The target was a YlmC/YmxH family sporulation protein from Bacillota.

Target sequence: MFKLSEIREKEIININNGERIGYADDFELNLEEGCIDGIVIGGMGKVLGLFGKNTETIIPWSDIVRIGTDIILVNYKGQLLE

Starting minibinder: SPKYRLRIIGLKTEQEAERALRRVAEIAKATGAESLEKFKNVIYLVYNLAFPGPPLTPEEVDRKAEELLQ

Structure prediction before any mutation:
Amino acid sequence: MFKLSEIREKEIININNGERIGYADDFELNLEEGCIDGIVIGGMGKVLGLFGKNTETIIPWSDIVRIGTDIILVNYKGQLLE
Amino acid sequence: SPKYRLRIIGLKTEQEAERALRRVAEIAKATGAESLEKFKNVIYLVYNLAFPGPPLTPEEVDRKAEELLQ
Repeated sequence: MFKLSEIREKEIININNGERIGYADDFELNLEEGCIDGIVIGGMGKVLGLFGKNTETIIPWSDIVRIGTDIILVNYKGQLLE
Repeated sequence: SPKYRLRIIGLKTEQEAERALRRVAEIAKATGAESLEKFKNVIYLVYNLAFPGPPLTPEEVDRKAEELLQ
């Protein structure tokens, strides 16, 4: 079983479009259900933050296809906000 | 519901994690007995995601839950 703290060190790759998403910035827990809702991507914004909005995307935990040694494969059909 | 969501990266010390988990414990007490197992899952996830080292054992999770529910 993978340690969940190691998941942050793995690169996330979207098999839906071949995009290299990057690394998890945070995780969101559902306190009511006692589970992980998803992986948080973004939230810091872009370089310099030039007029950037709050640009978080949450990849649902259920979109994870495989957790490998060095990578996480997800099938995310949404748009990543940059 | 958005008020029942927790982000992990801001929990840098065990003291901060315990403070957040005490707030969750109050929610668990208010929502009923079935929430105890869900609360234990949250304890496990917080410690496993926020800190390096081995995951808490079930006994350690139980002990933590008892401490936080006091």

All structures and binding effects described here were computed rather than measured, so experiments might show something different.

The first design carried two substitutions, S1N and F51Q, which were predicted to make the binder stick less tightly than the starting sequence, our baseline. Both sat in binder loops: Ser1 had no lasting contact with the target, and Phe51 only grazed target Ser5. The variant could not be placed reliably, and such sparse contacts neither explained the loss nor singled out either substitution. The baseline stayed.

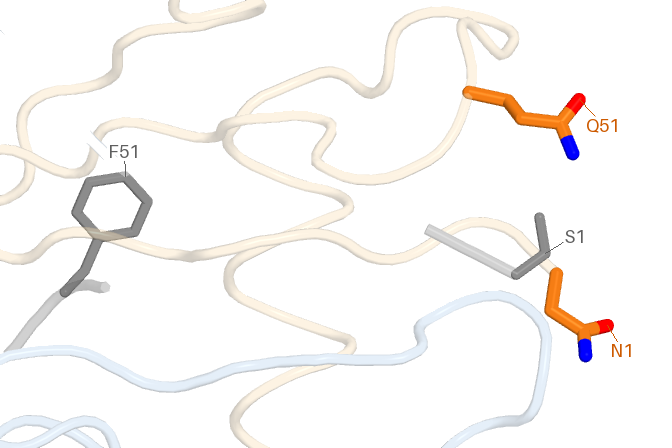
S1N and F51Q, with old side chains in gray and new ones in orange; target residues, blue in the close-ups, were too distant to draw here. The close-ups each come from a single predicted structure, whose polar contacts are dashed; only those that persist from model to model count as bonds in the text.

R5T was about neutral for predicted binding. On the binder's first strand, Arg5 had rested against target Glu28 and formed a salt bridge with target Asp37. Threonine, a short side chain well suited to strands, kept the Glu28 contact and gave up the bridge, suggesting that this charge pair contributed little. The substitution was not kept.

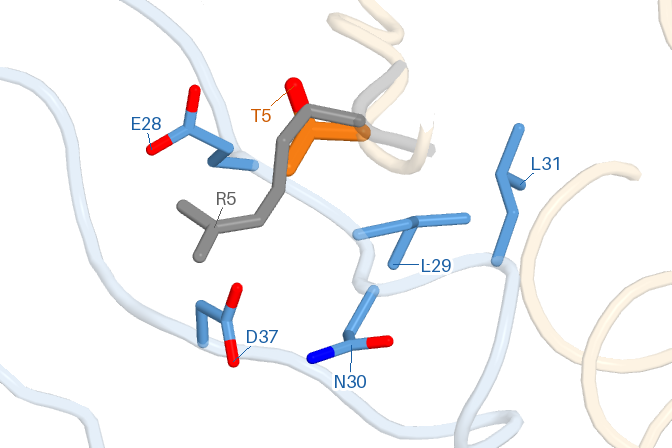
R5T beside target Glu28, Asn30 and Asp37.

The binder was next modified by P52E, and its computed affinity fell. Binder Pro52, in a loop, had only brushed target Ser5, and the glutamate variant had no dependable placement. Proline restricts the backbone, so it may have held the loop in a useful shape, though the contacts could not establish this. Proline was retained.

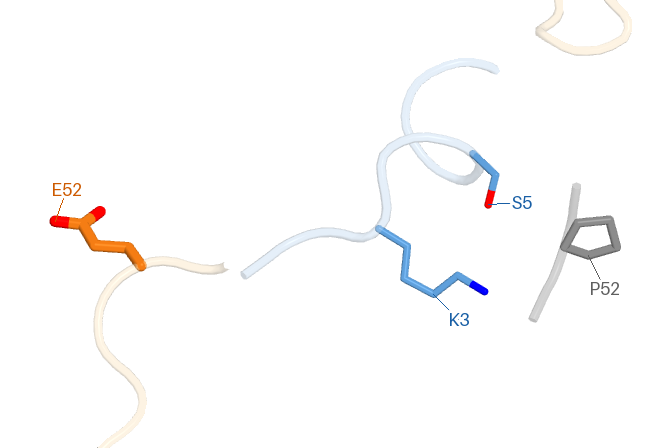
P52E laid onto the baseline pose, near target Lys3 and Ser5.

For I9A, the model expected binding to rise sharply. In the loop after the binder's first strand, Ile9 had lain against target Arg8 and Asp26, with a backbone hydrogen bond to Asp26. Alanine kept both interactions with Asp26 but no longer reached Arg8, while binder Val42 gained contact with target Gly34. A bulky hydrocarbon probably fitted poorly beside these charged residues, and trimming it preserved the backbone bond. This design became the baseline.

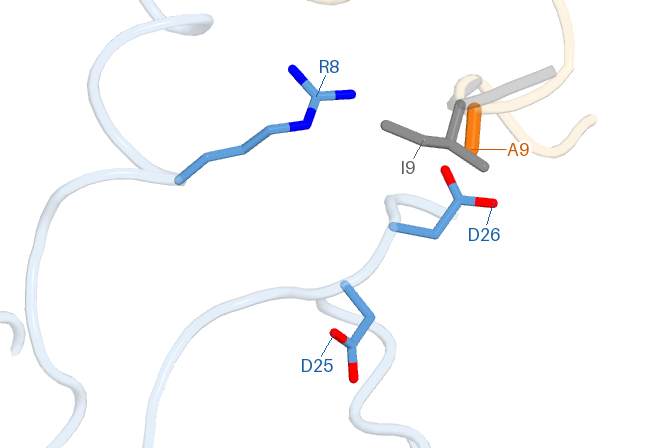
I9A with target Arg8, Asp25 and Asp26.

The R7H variant was predicted to bind far more weakly than the baseline. On the binder's strand, Arg7 had stretched across target Asp26, Glu28 and Val40, forming salt bridges with target Glu28 and Glu56. With histidine, no trustworthy pose emerged. Being shorter and mostly uncharged at neutral pH, it presumably could not serve this acidic patch, and the design was dropped.

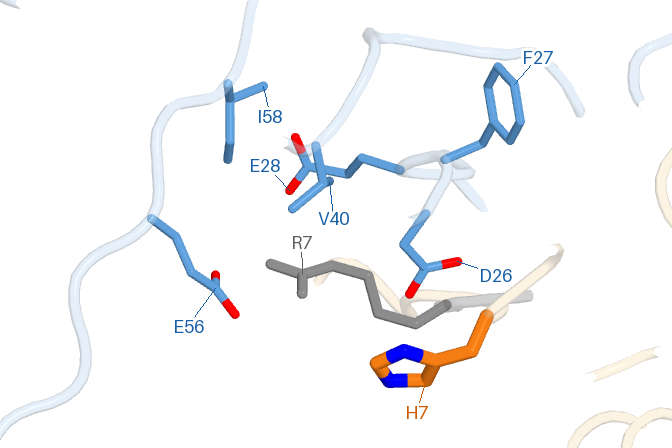
R7H among target Asp26, Glu28, Val40 and Glu56.

Put simply, K38D made the modelled binder stick far less tightly. Lys38, on the binder's second helix, had leaned on target Glu33 and paired with its charge. The aspartate variant could not be positioned with confidence. A short, negative side chain facing target Glu32 and Glu33 probably replaced attraction with repulsion, and lysine stayed.

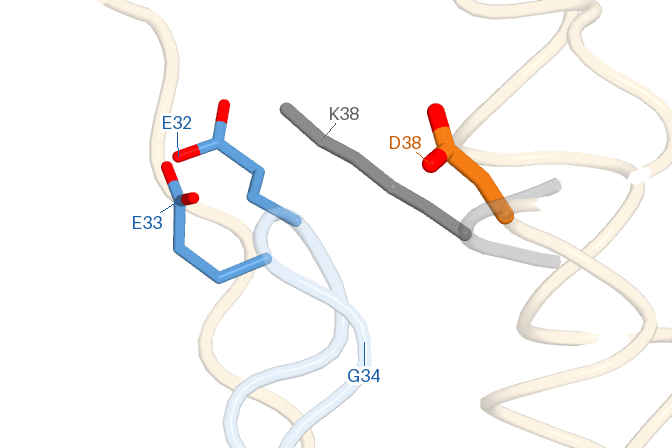
K38D laid onto the baseline pose, with target Glu32, Glu33 and Gly34.

L49A was a loss for predicted binding. From the binder's second helix, Leu49 had nestled against target Leu4, Phe27 and Ile36, with a backbone hydrogen bond to target Arg8. Alanine retained only the Leu4 contact. Binder Asn48 also lost its packing against target Leu4, while gaining a hydrogen bond to the backbone of target Phe2. A methyl group seemed too small to cover this hydrophobic patch, and the baseline stood.

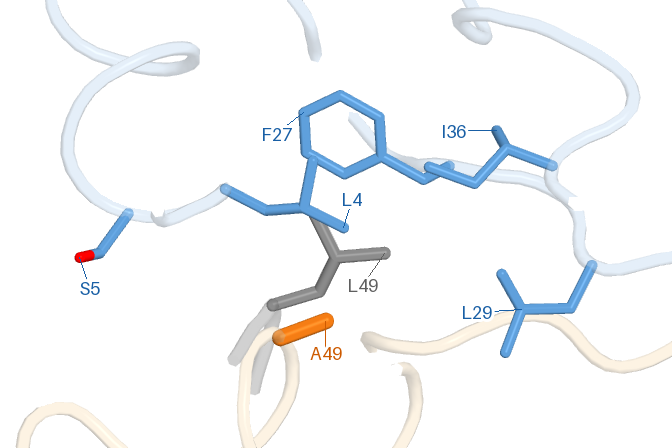
L49A facing target Leu4, Phe27, Leu29 and Ile36.

With Y44S and P54Y introduced together, the binder's computed affinity fell. Tyr44, on its second helix, had touched target Met1, and its loop residue Pro54 had skimmed target Lys3; neither replacement held a steady contact. The pose also moved, so that binder Tyr4 left its backbone partner, target Leu31, and took over target Leu29 from binder Leu6. The effects of the two substitutions could not be separated, and neither was kept.

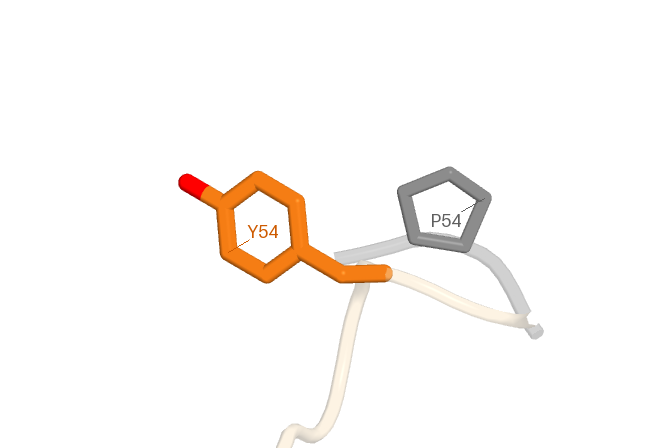
P54Y with the old binder laid onto the new pose and no target residue near enough to draw.

For R7H combined with I8F, the model expected binding to fall steeply. Binder His7 hydrogen-bonded to target Asp26 but lacked arginine's salt bridges. Just past the strand, binder Ile8 had contacted target Phe27 and Leu29 and paired with the Phe27 backbone. Phenylalanine instead paired with target Asp25 and lay against target Leu4, Arg8, Ala24 and Phe27, as though the strand had slid along the target. Since R7H alone had already been very costly, the share due to I8F was unclear. Both were discarded.

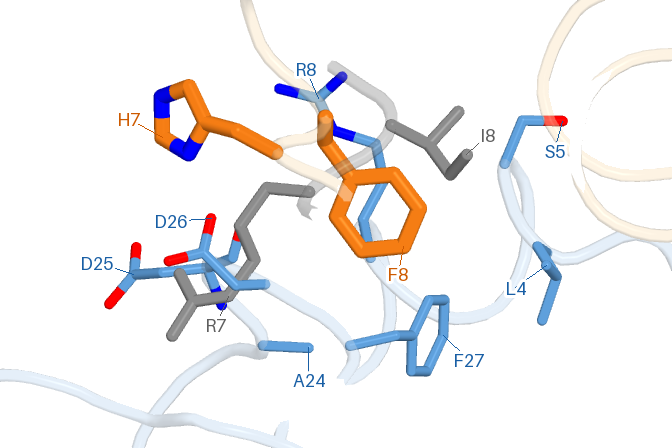
R7H and I8F near target Leu4, Arg8, Asp25, Asp26 and Phe27, with the old binder laid onto the new pose.

The N48H variant was expected to show much weaker binding than the baseline. Asn48, on the binder's second helix, had sat against target Leu4 and hydrogen-bonded to its backbone. Histidine left the binder without a reliable pose. Although it can also form hydrogen bonds, its larger ring may not have fitted where the compact amide did. Asparagine remained.

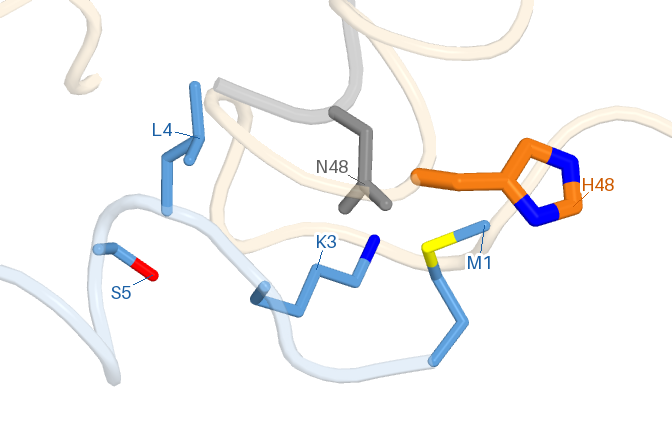
N48H beside target Met1, Lys3, Leu4 and Ser5.

In short, R7Y was predicted to make the binder hold the target far less tightly. The salt bridges from binder Arg7 to target Glu28 and Glu56 required a charge that tyrosine lacks, and no convincing complex was found. Taken with histidine, this suggested that bulk and hydrogen bonding could not replace a flexible, positive side chain. The baseline was unchanged.

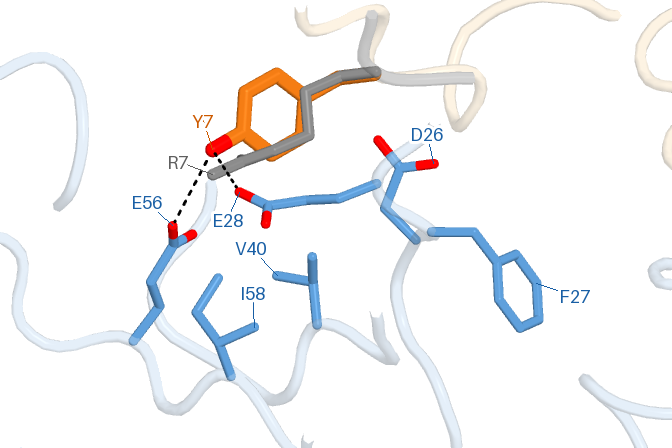
R7Y with target Asp26, Glu28, Val40 and Glu56.

F51Y was a large loss for modelled binding. Binder Phe51 had no persistent target contact in the baseline, whereas tyrosine in this loop made a backbone hydrogen bond to target Lys3. Elsewhere, binder Ile8 and Leu49 gained interactions with target Leu4, but binder Lys38 lost target Glu33 and binder Ala9 stopped packing against target Asp26. These mixed changes did not clearly explain why an added hydroxyl cost so much. The design was set aside.

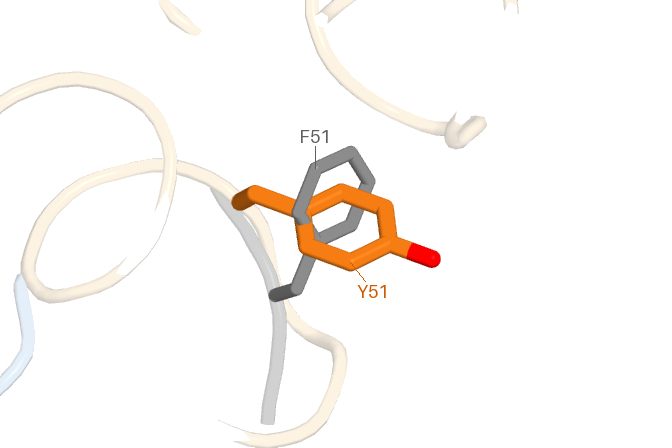
F51Y with the old binder laid onto the new pose and no target residue within drawing range.

When the binder was modified by Y4M, its predicted affinity dropped sharply. Just before the strand, binder Tyr4 had paired its backbone with target Leu31 and rested on target Glu32. Methionine paired with target Leu29 instead and contacted both leucines, displacing binder Leu6 in a shifted pose. The aromatic ring may have helped to set the strand's register, meaning which residues lie opposite one another. Tyrosine was kept.

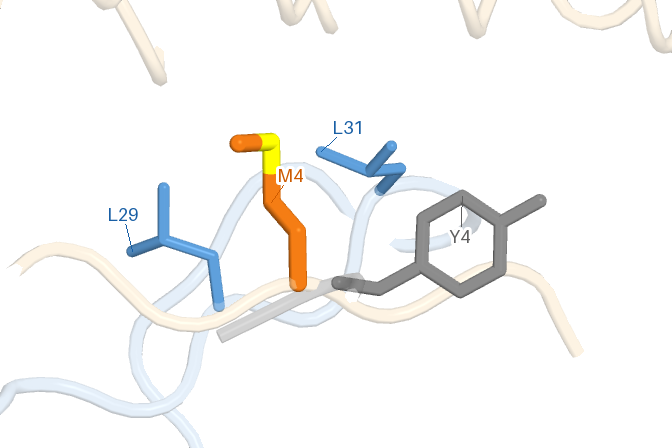
Y4M near target Leu29 and Leu31, with the old binder laid onto the new pose.

For K38L, the model expected a large fall in binding. Where binder Lys38 had packed and formed a salt bridge with target Glu33, leucine scarcely reached target Leu31 and Glu32. Binder Val42 and Asn48 also lost packing, despite some gains elsewhere. Because leucine is neutral, repulsion could not account for both losses at this position; lysine's reach and charge probably suited the acidic loop. The baseline stood.

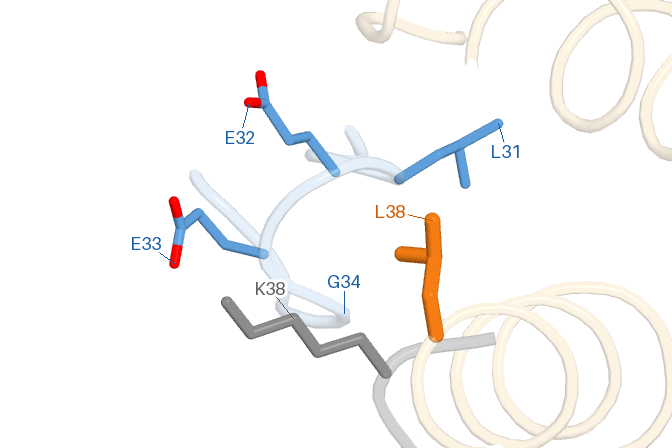
K38L beside target Leu31, Glu32, Glu33 and Gly34.

The design carrying R7S and G53S was predicted to bind more weakly than the baseline. Binder Ser7 only grazed target Asp25 and Asp26, without arginine's salt bridges. In the loop after the binder's second helix, Gly53 had made a backbone hydrogen bond to target Lys3, which serine reduced to a faint contact. The strand again changed register. Lost charge was a plausible contributor, but neither substitution was tested alone, and neither was carried forward.

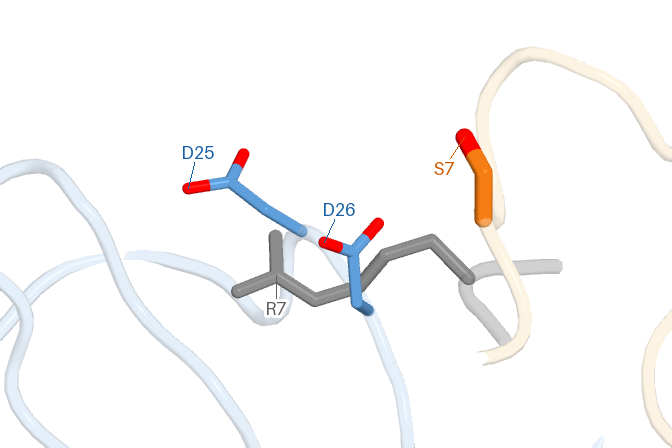
R7S near target Asp25 and Asp26, with the old binder laid onto the new pose.

Put simply, R5M and R7K together made the modelled binder stick more tightly. In the baseline, binder Arg5 had touched only target Glu28, whereas methionine also lay against target Asn30 and Asp37. Binder Lys7 preserved arginine's packing against target Asp26, Glu28 and Val40 and its salt bridge to target Glu56, though not the bridge to Glu28. Contacts around target Leu4 also rearranged. Broader packing with a retained positive charge at position 7 may have helped, but the gain belonged to the pair. Both joined I9A in the new baseline.

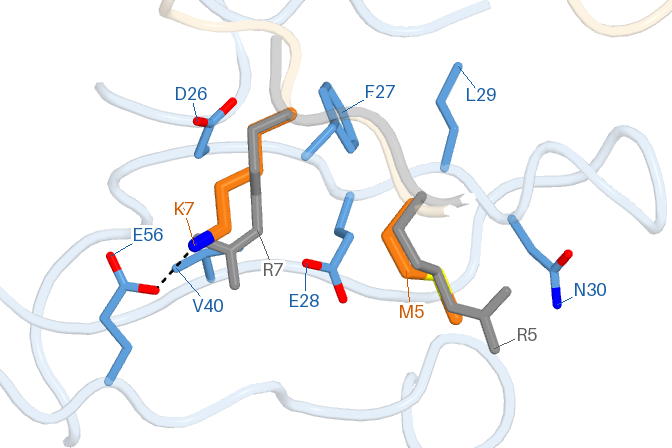
R5M and R7K with target Asp26, Glu28, Asn30, Val40 and Glu56.

N41S was roughly binding-neutral in the prediction. Asn41, on the binder's second helix, had contacted target Gly34, and serine did the same, while binder Tyr4 picked up contact with target Glu32. Either small polar side chain seemed adequate here, and the baseline kept asparagine.

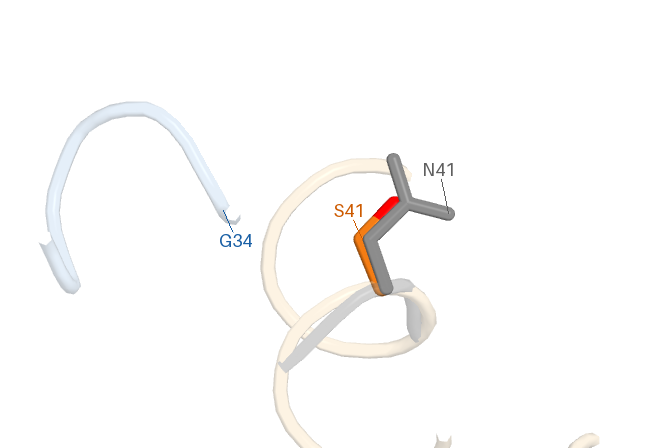
N41S next to target Gly34.

The binder was then modified by E34I, and its computed affinity rose. Its loop residue Glu34 had made no lasting target contact, but isoleucine settled against target Leu31. This probably improved hydrophobic cover while removing a negative charge near target Glu32 and Glu33. Binder Lys38 gained packing against target Glu32 and Gly34 but lost its salt bridge to Glu33, so that bridge was apparently dispensable in this setting. E34I was carried into the baseline.

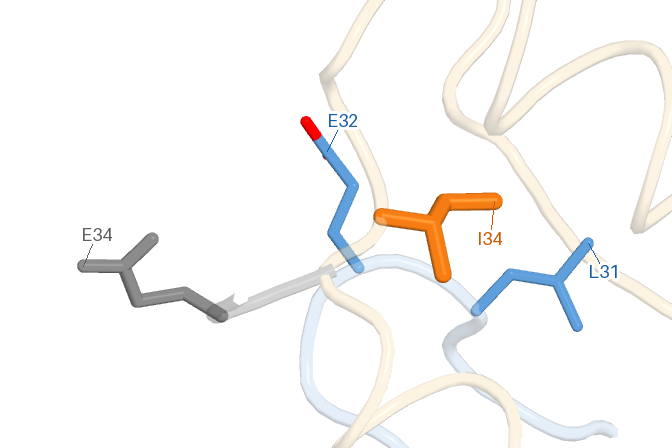
E34I near target Leu31 and Glu32, with the old binder laid onto the new pose.

For Y4R together with K7D, the model expected binding to fall greatly. Binder Tyr4 had lain against target Leu31 and Glu32, and binder Lys7 had formed a salt bridge with target Glu56. The variant had no reliable placement. Aspartate was probably repelled by the acidic patch, and losing the ring may have unsettled the strand, though their shares were unknown. Neither substitution was kept.

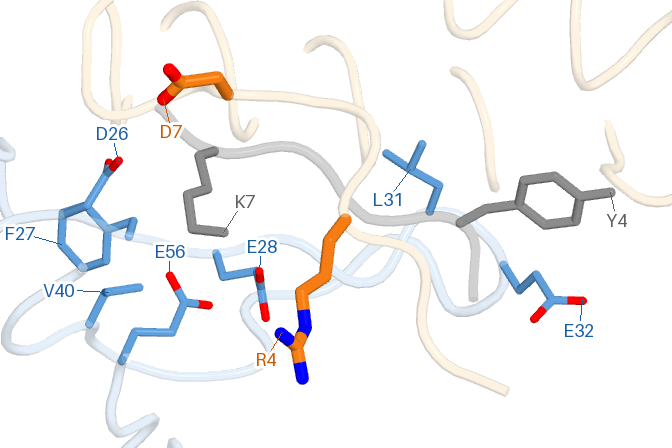
Y4R and K7D laid onto the baseline pose, with target Asp26, Glu28, Leu31, Glu32 and Glu56.

The best design overall combined R5M, R7K, I9A and E34I. It was predicted to bind far better than the start, with a confidently modelled interface.

Final sequence: SPKYMLKIAGLKTEQEAERALRRVAEIAKATGAISLEKFKNVIYLVYNLAFPGPPLTPEEVDRKAEELLQ

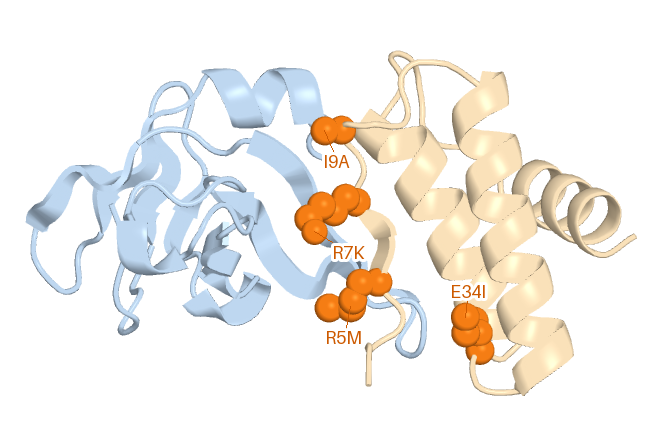
The whole final complex, with the target in pale blue, the binder in pale orange and side chains that differ from the start as orange spheres.

Against this target, the predictions favored a binder strand held in register, with the backbones of binder Tyr4, Leu6 and Ile8 paired to target Leu31, Leu29 and Phe27, respectively. Along that stretch they preferred tyrosine at position 4, a small side chain at position 9, and a long, positive one at position 7 to face target Asp26, Glu28 and Glu56. Binder position 5 was more tolerant, and methionine there did well alongside Lys7.

The predictions also favored hydrophobic cover beside the strand. Binder Val24, Ile34 and Val42 gathered around target Leu31, while binder Leu45 and Leu49 covered the patch containing target Phe27, Leu29 and Ile36. On the binder's second helix, Lys38 suited the target's acidic loop and Asn48 its N-terminal segment, whereas position 41 accepted either asparagine or serine. The following binder loop, which made backbone hydrogen bonds to target Lys3, fared best with Phe51, Pro52 and Gly53 left alone.

The changes to avoid, according to the predictions, were neutral or acidic residues at binder positions 7 and 38, a bulkier ring at 48, a trimmed side chain at 49, and substitutions that let the strand slip to different backbone partners.